# Designing a minibinder against a crossover junction endodeoxyribonuclease

The target is a crossover junction endodeoxyribonuclease, a type of enzyme that cuts four-way DNA junctions.

Target sequence: MDNPTQKKSLLIGVDPDTEASGWAVVNLNDRTIHLDTMPFLSVLDQLNFFETLCSLHKLRGEKECAYRFVLEDVWSISHNWHAKRSDSINVAAKKGYHLGRCAMVGELLRDAIQEKEFPIICQKPLLKHWRGQGGKISHYEILEVCRHHNLTLPKSKLARTNQEERDALLLAIHHIATPTKLFDK

Starting binder, 63 residues: MKEEEIEEKLREIIEMLEKGKVTAFLAVEGAEFLLDNAENPEIREFAEEFLKKLPKYLKRKSR

Predicted starting complex, target first:
């Protein structure tokens, strides 16, 4: 039976990207999902909105909001360039430039979430063993994963999801059972 | 006074909703929060009108 005073518990997966970061919200209370992609400044707008909601709950003396973030750690791999031995100098330099930009977006998102004191786990990239392009998870596969975890996608996403959304959702799903104490303050 | 600070933050939510700065999910969460928690009828009317413009599948199921 539902408990009307049960605190809201959201698990937010974020896949950093220079153009459009993946954003996945898993509501652990009703097991629904919301997916989107958005540029960096739009992610900051979501963080500000969450902060305002948390402030209101505190001011009204209401139940604690449990917003926990799972952010893909794209900055630790900057030591291991993905340049191949066969790459030209120009190709290797371009790959390094793109990796650096992505790492900076990830670091800035991490810093922003931590500054607002939201709990966070910085998750190393998950294994790419799926049937999609480059071993990434396909739309069909994410539907199966959601079914396995008893999670409901919004109707607008049943026919199609984009890759950034799926990657962000996997980050969140990876930590569904992770105790809150393992998230950083 | 805490009541004045609460109204300021509620109006901040309204501003973000009007500017389209939040995802559809948070827009519904914010508008429903306004409807459930604002005593100011102007704010409640805004929230009701905002929710009427959104697709049904985004809203909480009614009680």
């Amino acid at each position: 039976m539902d408990n009307p005073t049960q605190k809201k518990s959201l698990l937010i997966g974020v896949d950093p990207d220079t153009e459009a970061s993946g954003w996945a919200v898993v509501n652990l209370n009703d097991r629904t999902i919301h997916l989107d992609t958005m540029p960096f400044l739009s992610v900051l707008d979501q963080l500000n909105f969450f902060e305002t909601l948390c402030s209101l709950h505190k001011l009204r003396g209401e139940k604690e909001c449990a917003y926990r973030f799972v952010l893909e750690d794209v900055w630790s791999i900057s030591h291991n360039w993905h340049a191949k031995r066969s790459d030209s100098i120009n190709v290797a330099a371009k790959k390094g430039y793109h990796l650096g930009r992505c790492a900076m977006v990830g670091e800035l998102l991490r810093d922003a979430i931590q500054e607002k004191e939201f709990p966070i786990i910085c998750q190393k990239p998950l294994l790419k063993h799926w049937r999609g392009q480059g071993g990434k998870i396909s739309h069909y596969e994410i539907l199966e994963v959601c079914r396995h975890h008893n999670l409901t996608l919004p109707k607008s996403k049943l026919a199609r999801t984009n890759q950034e959304e799926r990657d962000a959702l996997l980050l969140a799903i990876h930590h569904i059972a992770t105790p809150t104490k393992l998230f950083d303050k | 006074m805490k009541e004045e600070e609460i109204e300021e933050k509620l109006r901040e939510i309204i501003e973000m909703l009007e500017k389209g700065k939040v995802t559809a999910f948070l827009a519904v969460e914010g508008a429903e929060f306004l409807l459930d928690n604002a005593e100011n009828p102007e704010i409640r009317e805004f929230a009701e009108e905002f929710l009427k413009k959104l697709p049904k599948y985004l809203k909480r199921k009614s009680r």

The site centers on a target helix bearing Phe49, Phe50, Leu53 and Leu56, with polar Asp45 and Gln46 toward one end and Arg60 toward the other. Neighboring strands and a loop carrying Lys8 extend the surface. The binder meets it with its first two helices and the loop between them.

All structures and outcomes here are computed, and none is measured. Each candidate carries one or more replacements in the parent, the best design so far.

## 1. E12H

The model suggests that E12H greatly loosens binding. Glu12, in the binder's first helix, only grazes target Thr52, and the histidine candidate has no reliable pose. Losing the charge or adding a ring may matter, but so faint a contact does not explain the result.

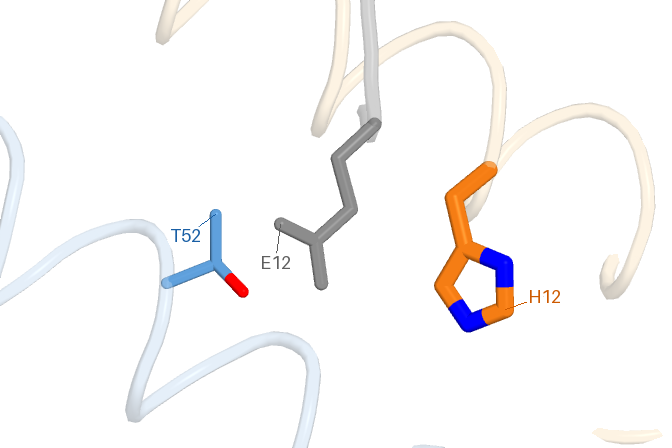
E12H overlaid on the parent's pose near target Thr52, with the old side chain gray, the new one orange and target residues blue. Throughout, dashed lines are the polar contacts of just the one model drawn; only those that persist from model to model count as bonds in the text.

## 2. E29Q+G30L

E29Q+G30L makes a much poorer predicted binder than the parent. In the binder's second helix, Glu29 forms a salt bridge with target Lys8, and Gly30 lies just within reach of target Phe49. Glutamine removes the charge, and leucine may crowd the interface. The candidate's placement is uncertain, and the two effects cannot be separated.

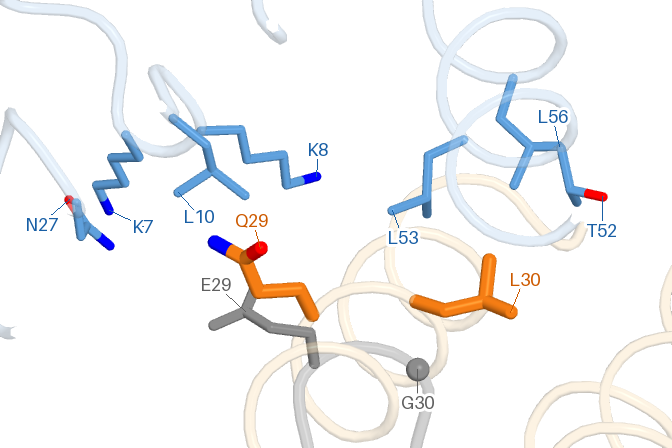
E29Q+G30L with target residues including Lys8, Leu10, Leu53 and Leu56.

## 3. E12Q

E12Q is predicted to leave a poorer binder, though the drop is smaller than with histidine. No dependable pose emerges. Glutamine keeps glutamate's shape without its charge, so the charge may contribute something that the slight contact with target Thr52 does not reveal.

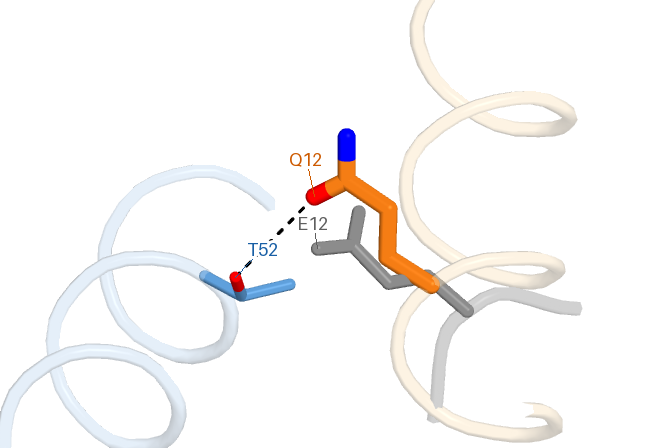
E12Q beside target Thr52.

## 4. K9Y+F25T

Following K9Y+F25T, the binder is expected to bind far less tightly. Binder Lys9 lies along target Thr52, Ser55 and Leu56, while binder Phe25 rests on Val25 and His34 of the target strands. The model cannot place the candidate with confidence. Stiffening the first side chain or shrinking the second could each spoil the fit.

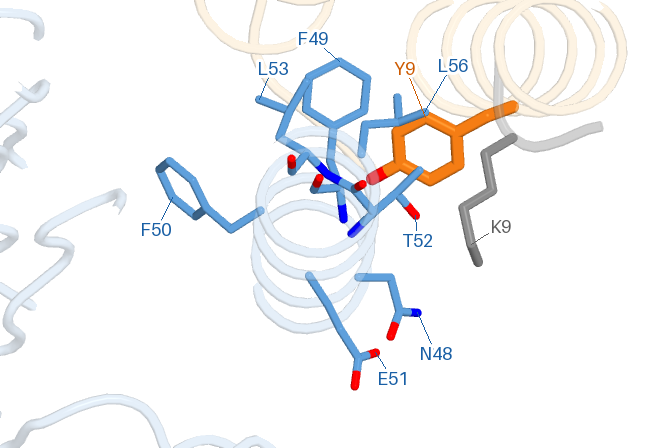
K9Y overlaid on the parent's pose, near target Phe49, Thr52, Leu53 and Leu56.

## 5. M16K

Taken on its own, M16K appears to strongly disfavor binding in the model. Met16, in the binder's first helix, packs against target Phe49, and the lysine candidate finds no convincing pose. Lysine is similarly long and flexible, but its charged tip is probably costly to bury on this nonpolar surface.

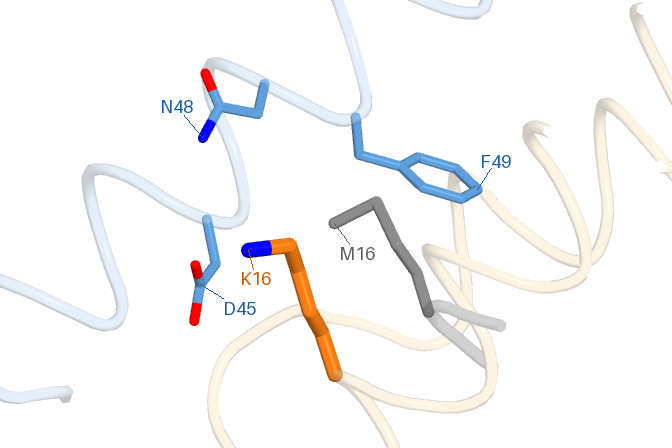
M16K overlaid on the parent's pose beside target Asp45, Asn48 and Phe49.

## 6. I14A

The modeled complex suggests that I14A greatly tightens binding, and this candidate becomes the parent. Neither side chain at this first-helix position keeps contact with the target. Elsewhere, binder Ile13 gains target Leu53, and binder Thr23 gains target Met38. Alanine is small and favors helices, so it may help the binder settle against the site.

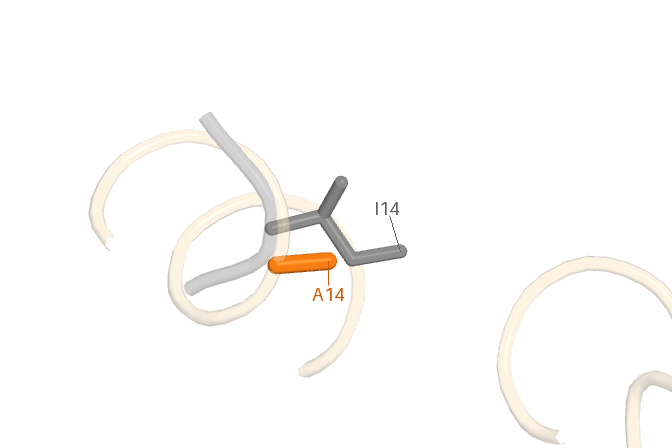
I14A, with no target residue close enough to be drawn.

## 7. E5D+I6E+K21H+G30Q

E5D+I6E+K21H+G30Q yields a much poorer predicted binder, with no trustworthy pose. In the parent, Glu5 and Ile6 cover target Leu59, and Ile6 also meets target Leu56. Binder Lys21 lies against target Asp45, and binder Gly30 skims target Phe49. Putting a charge against the leucines is a plausible liability, but no replacement is tested alone.

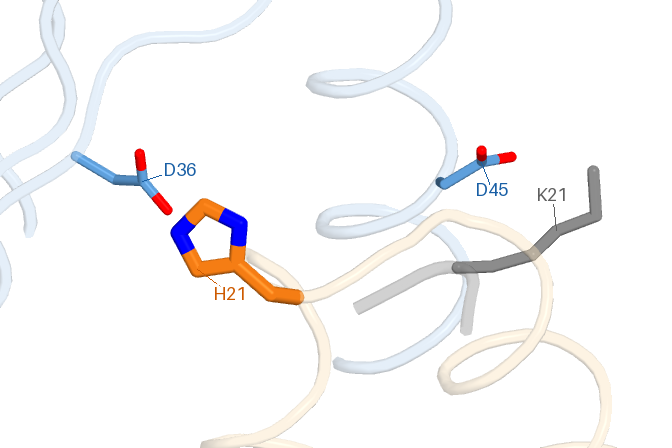
K21H overlaid on the parent's pose near target Asp36 and Asp45.

## 8. Y57E+R63K

Y57E+R63K is predicted to leave a better binder, and both replacements are kept. In the binder's tail, Tyr57 grazes target Ser156, and Glu57 lightly touches target Lys155 as well. Position 63 makes no lasting contact before or after. Attraction between glutamate and lysine may help, but these marginal contacts do not establish the cause.

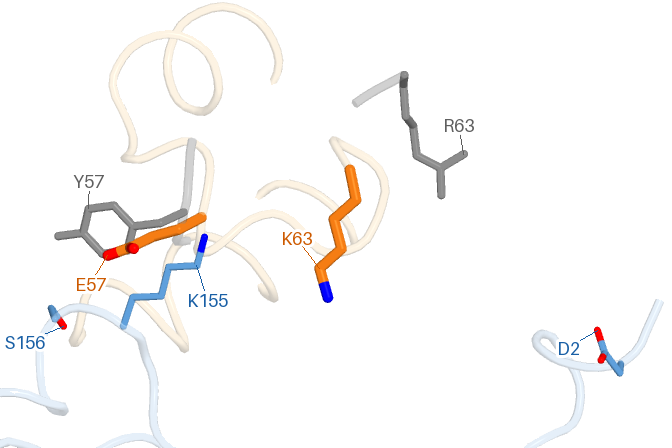
Y57E+R63K with target Asp2, Lys155 and Ser156.

## 9. A27Q+D36E

Following A27Q+D36E, the binder is expected to bind more tightly, and the pair carries forward. Neither second-helix position engages the target, yet the interface shifts. Binder Glu12 now hydrogen-bonds to target Thr52, while binder Thr23 meets target Trp23 and hydrogen-bonds to target Asp36. Binder Ile6 and Ile13 release target Leu56. The benefit is presumably indirect.

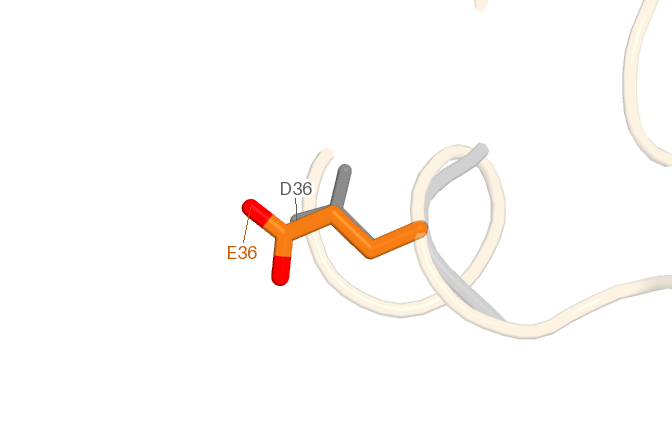
D36E in the binder, with no target residue close enough to be drawn.

## 10. E29Q

By itself, E29Q appears to strongly disfavor binding in the model, so the parent stands. Binder Glu29 packs and forms a salt bridge with target Lys8, whereas Gln29 offers only a hydrogen bond. Binder Thr23 also loses target Trp23 and Asp36. Since the shape hardly changes, the missing charge is the likely cause, and it may also have hurt candidate 2.

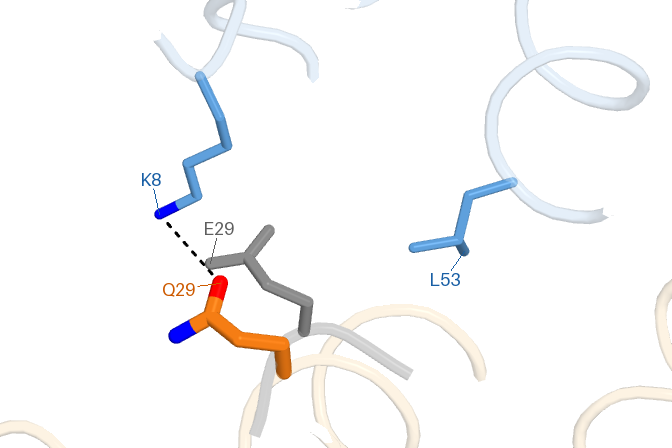
E29Q with target Lys8 and Leu53.

## 11. I13W

The modeled complex suggests that I13W greatly loosens binding. Binder Ile13 sits on target Phe49, Thr52 and Leu53, and tryptophan keeps these while reaching target Leu56. However, binder Lys9 loses target Thr52 and Ser55, and binder Lys2 loses target Leu59. The large ring probably displaces the first helix, outweighing the contacts gained.

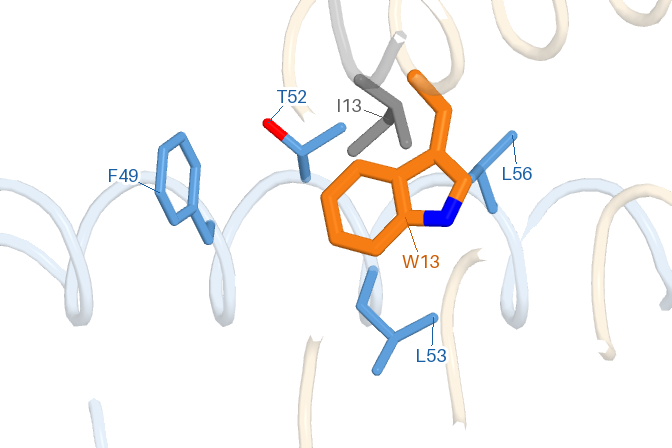
I13W against target Phe49, Thr52, Leu53 and Leu56.

## 12. E12L+T23V+L26F+E29D

E12L+T23V+L26F+E29D gives a poorer predicted binder than the parent. Binder Leu12 and Val23 cannot make the side-chain hydrogen bonds to target Thr52 and Asp36, respectively. Binder Phe26 reaches target Leu10 and Val25 but leaves Gln46, and binder Asp29 retains the salt bridge to target Lys8. Binder Ile13 and Leu17 slip off target Phe49. Lost hydrogen bonds and disturbed packing could both contribute.

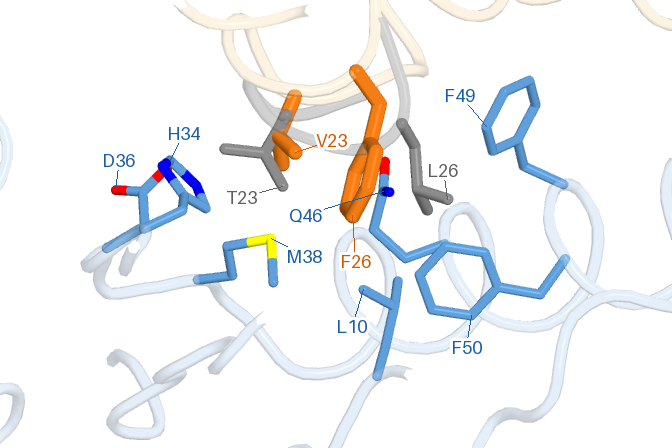
L26F+T23V with target residues including Leu10, Asp36, Gln46, Phe49 and Phe50.

## 13. K21R

K21R is predicted to leave a poorer binder. In the binder's connecting loop, arginine keeps the backbone hydrogen bond to target Gln46 and adds a salt bridge to target Asp45. Meanwhile, binder Glu12 loses its hydrogen bond to target Thr52, and binder Thr23 leaves target Trp23. The new ion pair apparently does not repay the rearrangement.

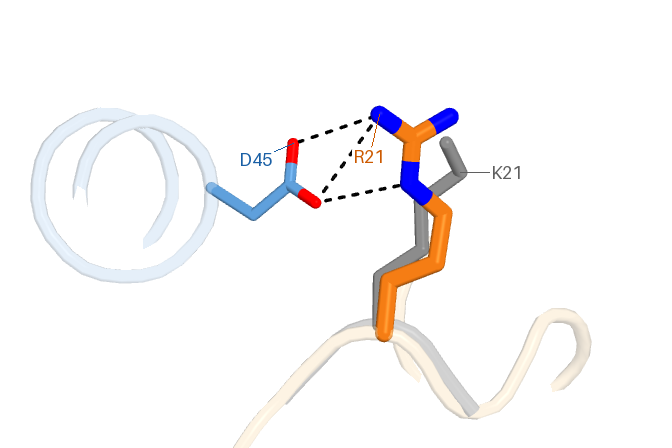
K21R beside target Asp45.

## 14. M1I+F33V+F46W+K59R

Following M1I+F33V+F46W+K59R, the binder is expected to bind more tightly, and this candidate becomes the parent. Of these binder positions, only 33 steadily touches the target: phenylalanine spans target Leu53, Leu56 and His57, while valine keeps just Leu53. Binder Met16 trades target Asp45 for Asn48 and Thr52, binder Ile6 reaches target Arg60, and binder Glu12 loses its hydrogen bond. The smaller valine may let the helices reseat, although the credit belongs to the whole set.

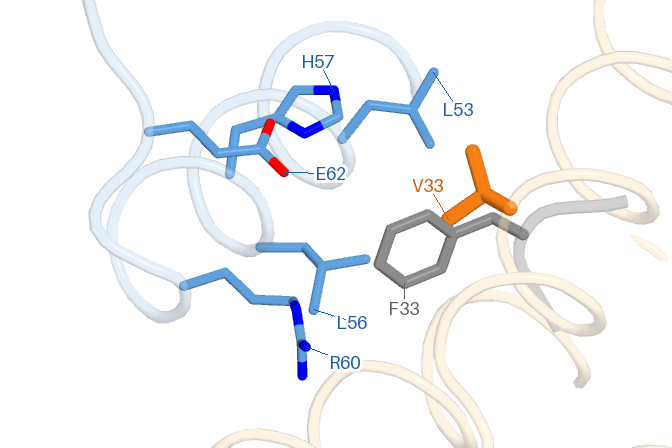
F33V with target Leu53, Leu56, His57 and Arg60.

## 15. K9G+E12D

Taken together, K9G+E12D appears to disfavor binding in the model. Binder Lys9 stretches across target Thr52, Ser55, Leu56 and Leu59, and binder Glu12 packs on Thr52. Both shorter residues merely brush that threonine, and binder Glu32 loses a salt bridge to target Lys8. Reach probably matters here, and glycine may also destabilize the helix.

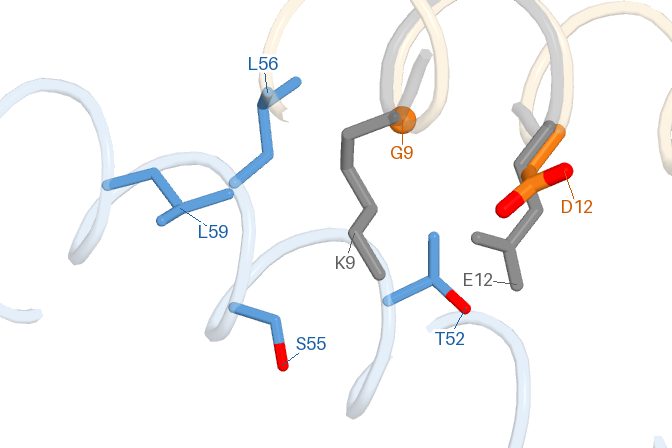
K9G+E12D facing target Thr52, Ser55, Leu56 and Leu59.

## 16. L26D

The modeled complex suggests that L26D greatly loosens binding. Leu26, in the binder's second helix, nestles against target Gln46, Phe49 and Phe50. Aspartate hydrogen-bonds to Gln46 but loses Phe50, and binder Ile13 comes off Phe49. A hydrogen bond is probably poor compensation for placing a charge among aromatic rings.

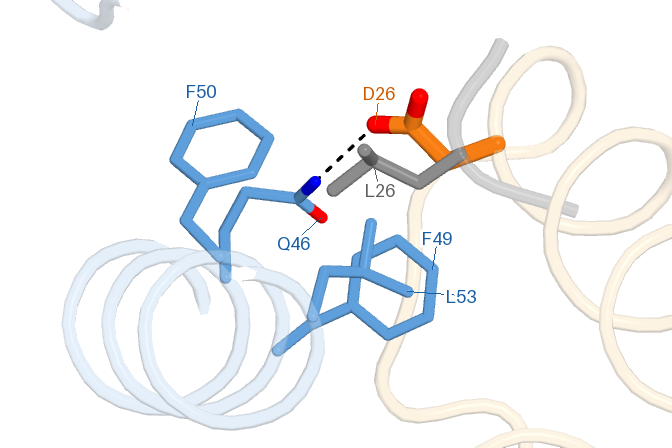
L26D with target Gln46, Phe49, Phe50 and Leu53.

## What the target wants

Candidate 14 is the best design, with a confidently modeled interface and far better predicted binding than the start. It carries M1I+I14A+A27Q+F33V+D36E+F46W+Y57E+K59R+R63K.

Final binder: IKEEEIEEKLREIAEMLEKGKVTAFLQVEGAEVLLENAENPEIREWAEEFLKKLPKELRRKSK

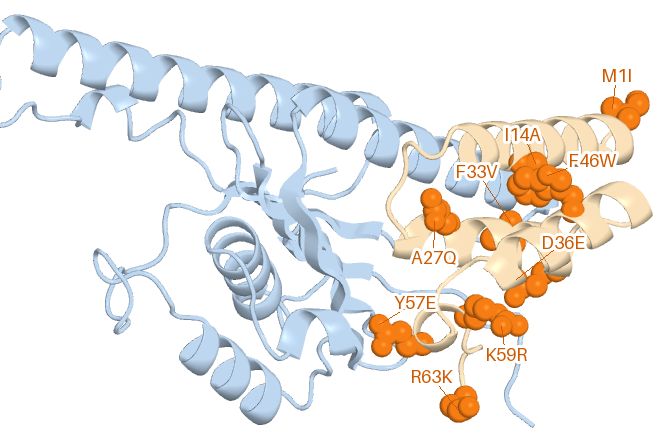
The final complex, with the target pale blue, the binder pale orange and side chains that differ from the start as orange spheres.

The predictions favor medium-sized nonpolar side chains at binder positions 13, 16 and 26, gathered around target Phe49. In the best design, binder Val33 covers target Leu53, Phe25 covers the target strands, and the long Lys9 follows the target helix.

At the edges, the predictions favor glutamate at binder position 12, near target Thr52, and a negative charge at 29, near target Lys8, although binder Glu32 holds that salt bridge in the final model. Binder Lys21 and Thr23 anchor the loop through backbone hydrogen bonds to target Gln46, and binder Asn37 hydrogen-bonds to target Arg60.

The predictions argue against charges at binder positions 16 and 26, tryptophan at 13, arginine at 21, and neutralizing 12 or 29. They also reward changes away from the interface, most clearly alanine at 14, so the fit of the whole binder appears to matter more than any added contact.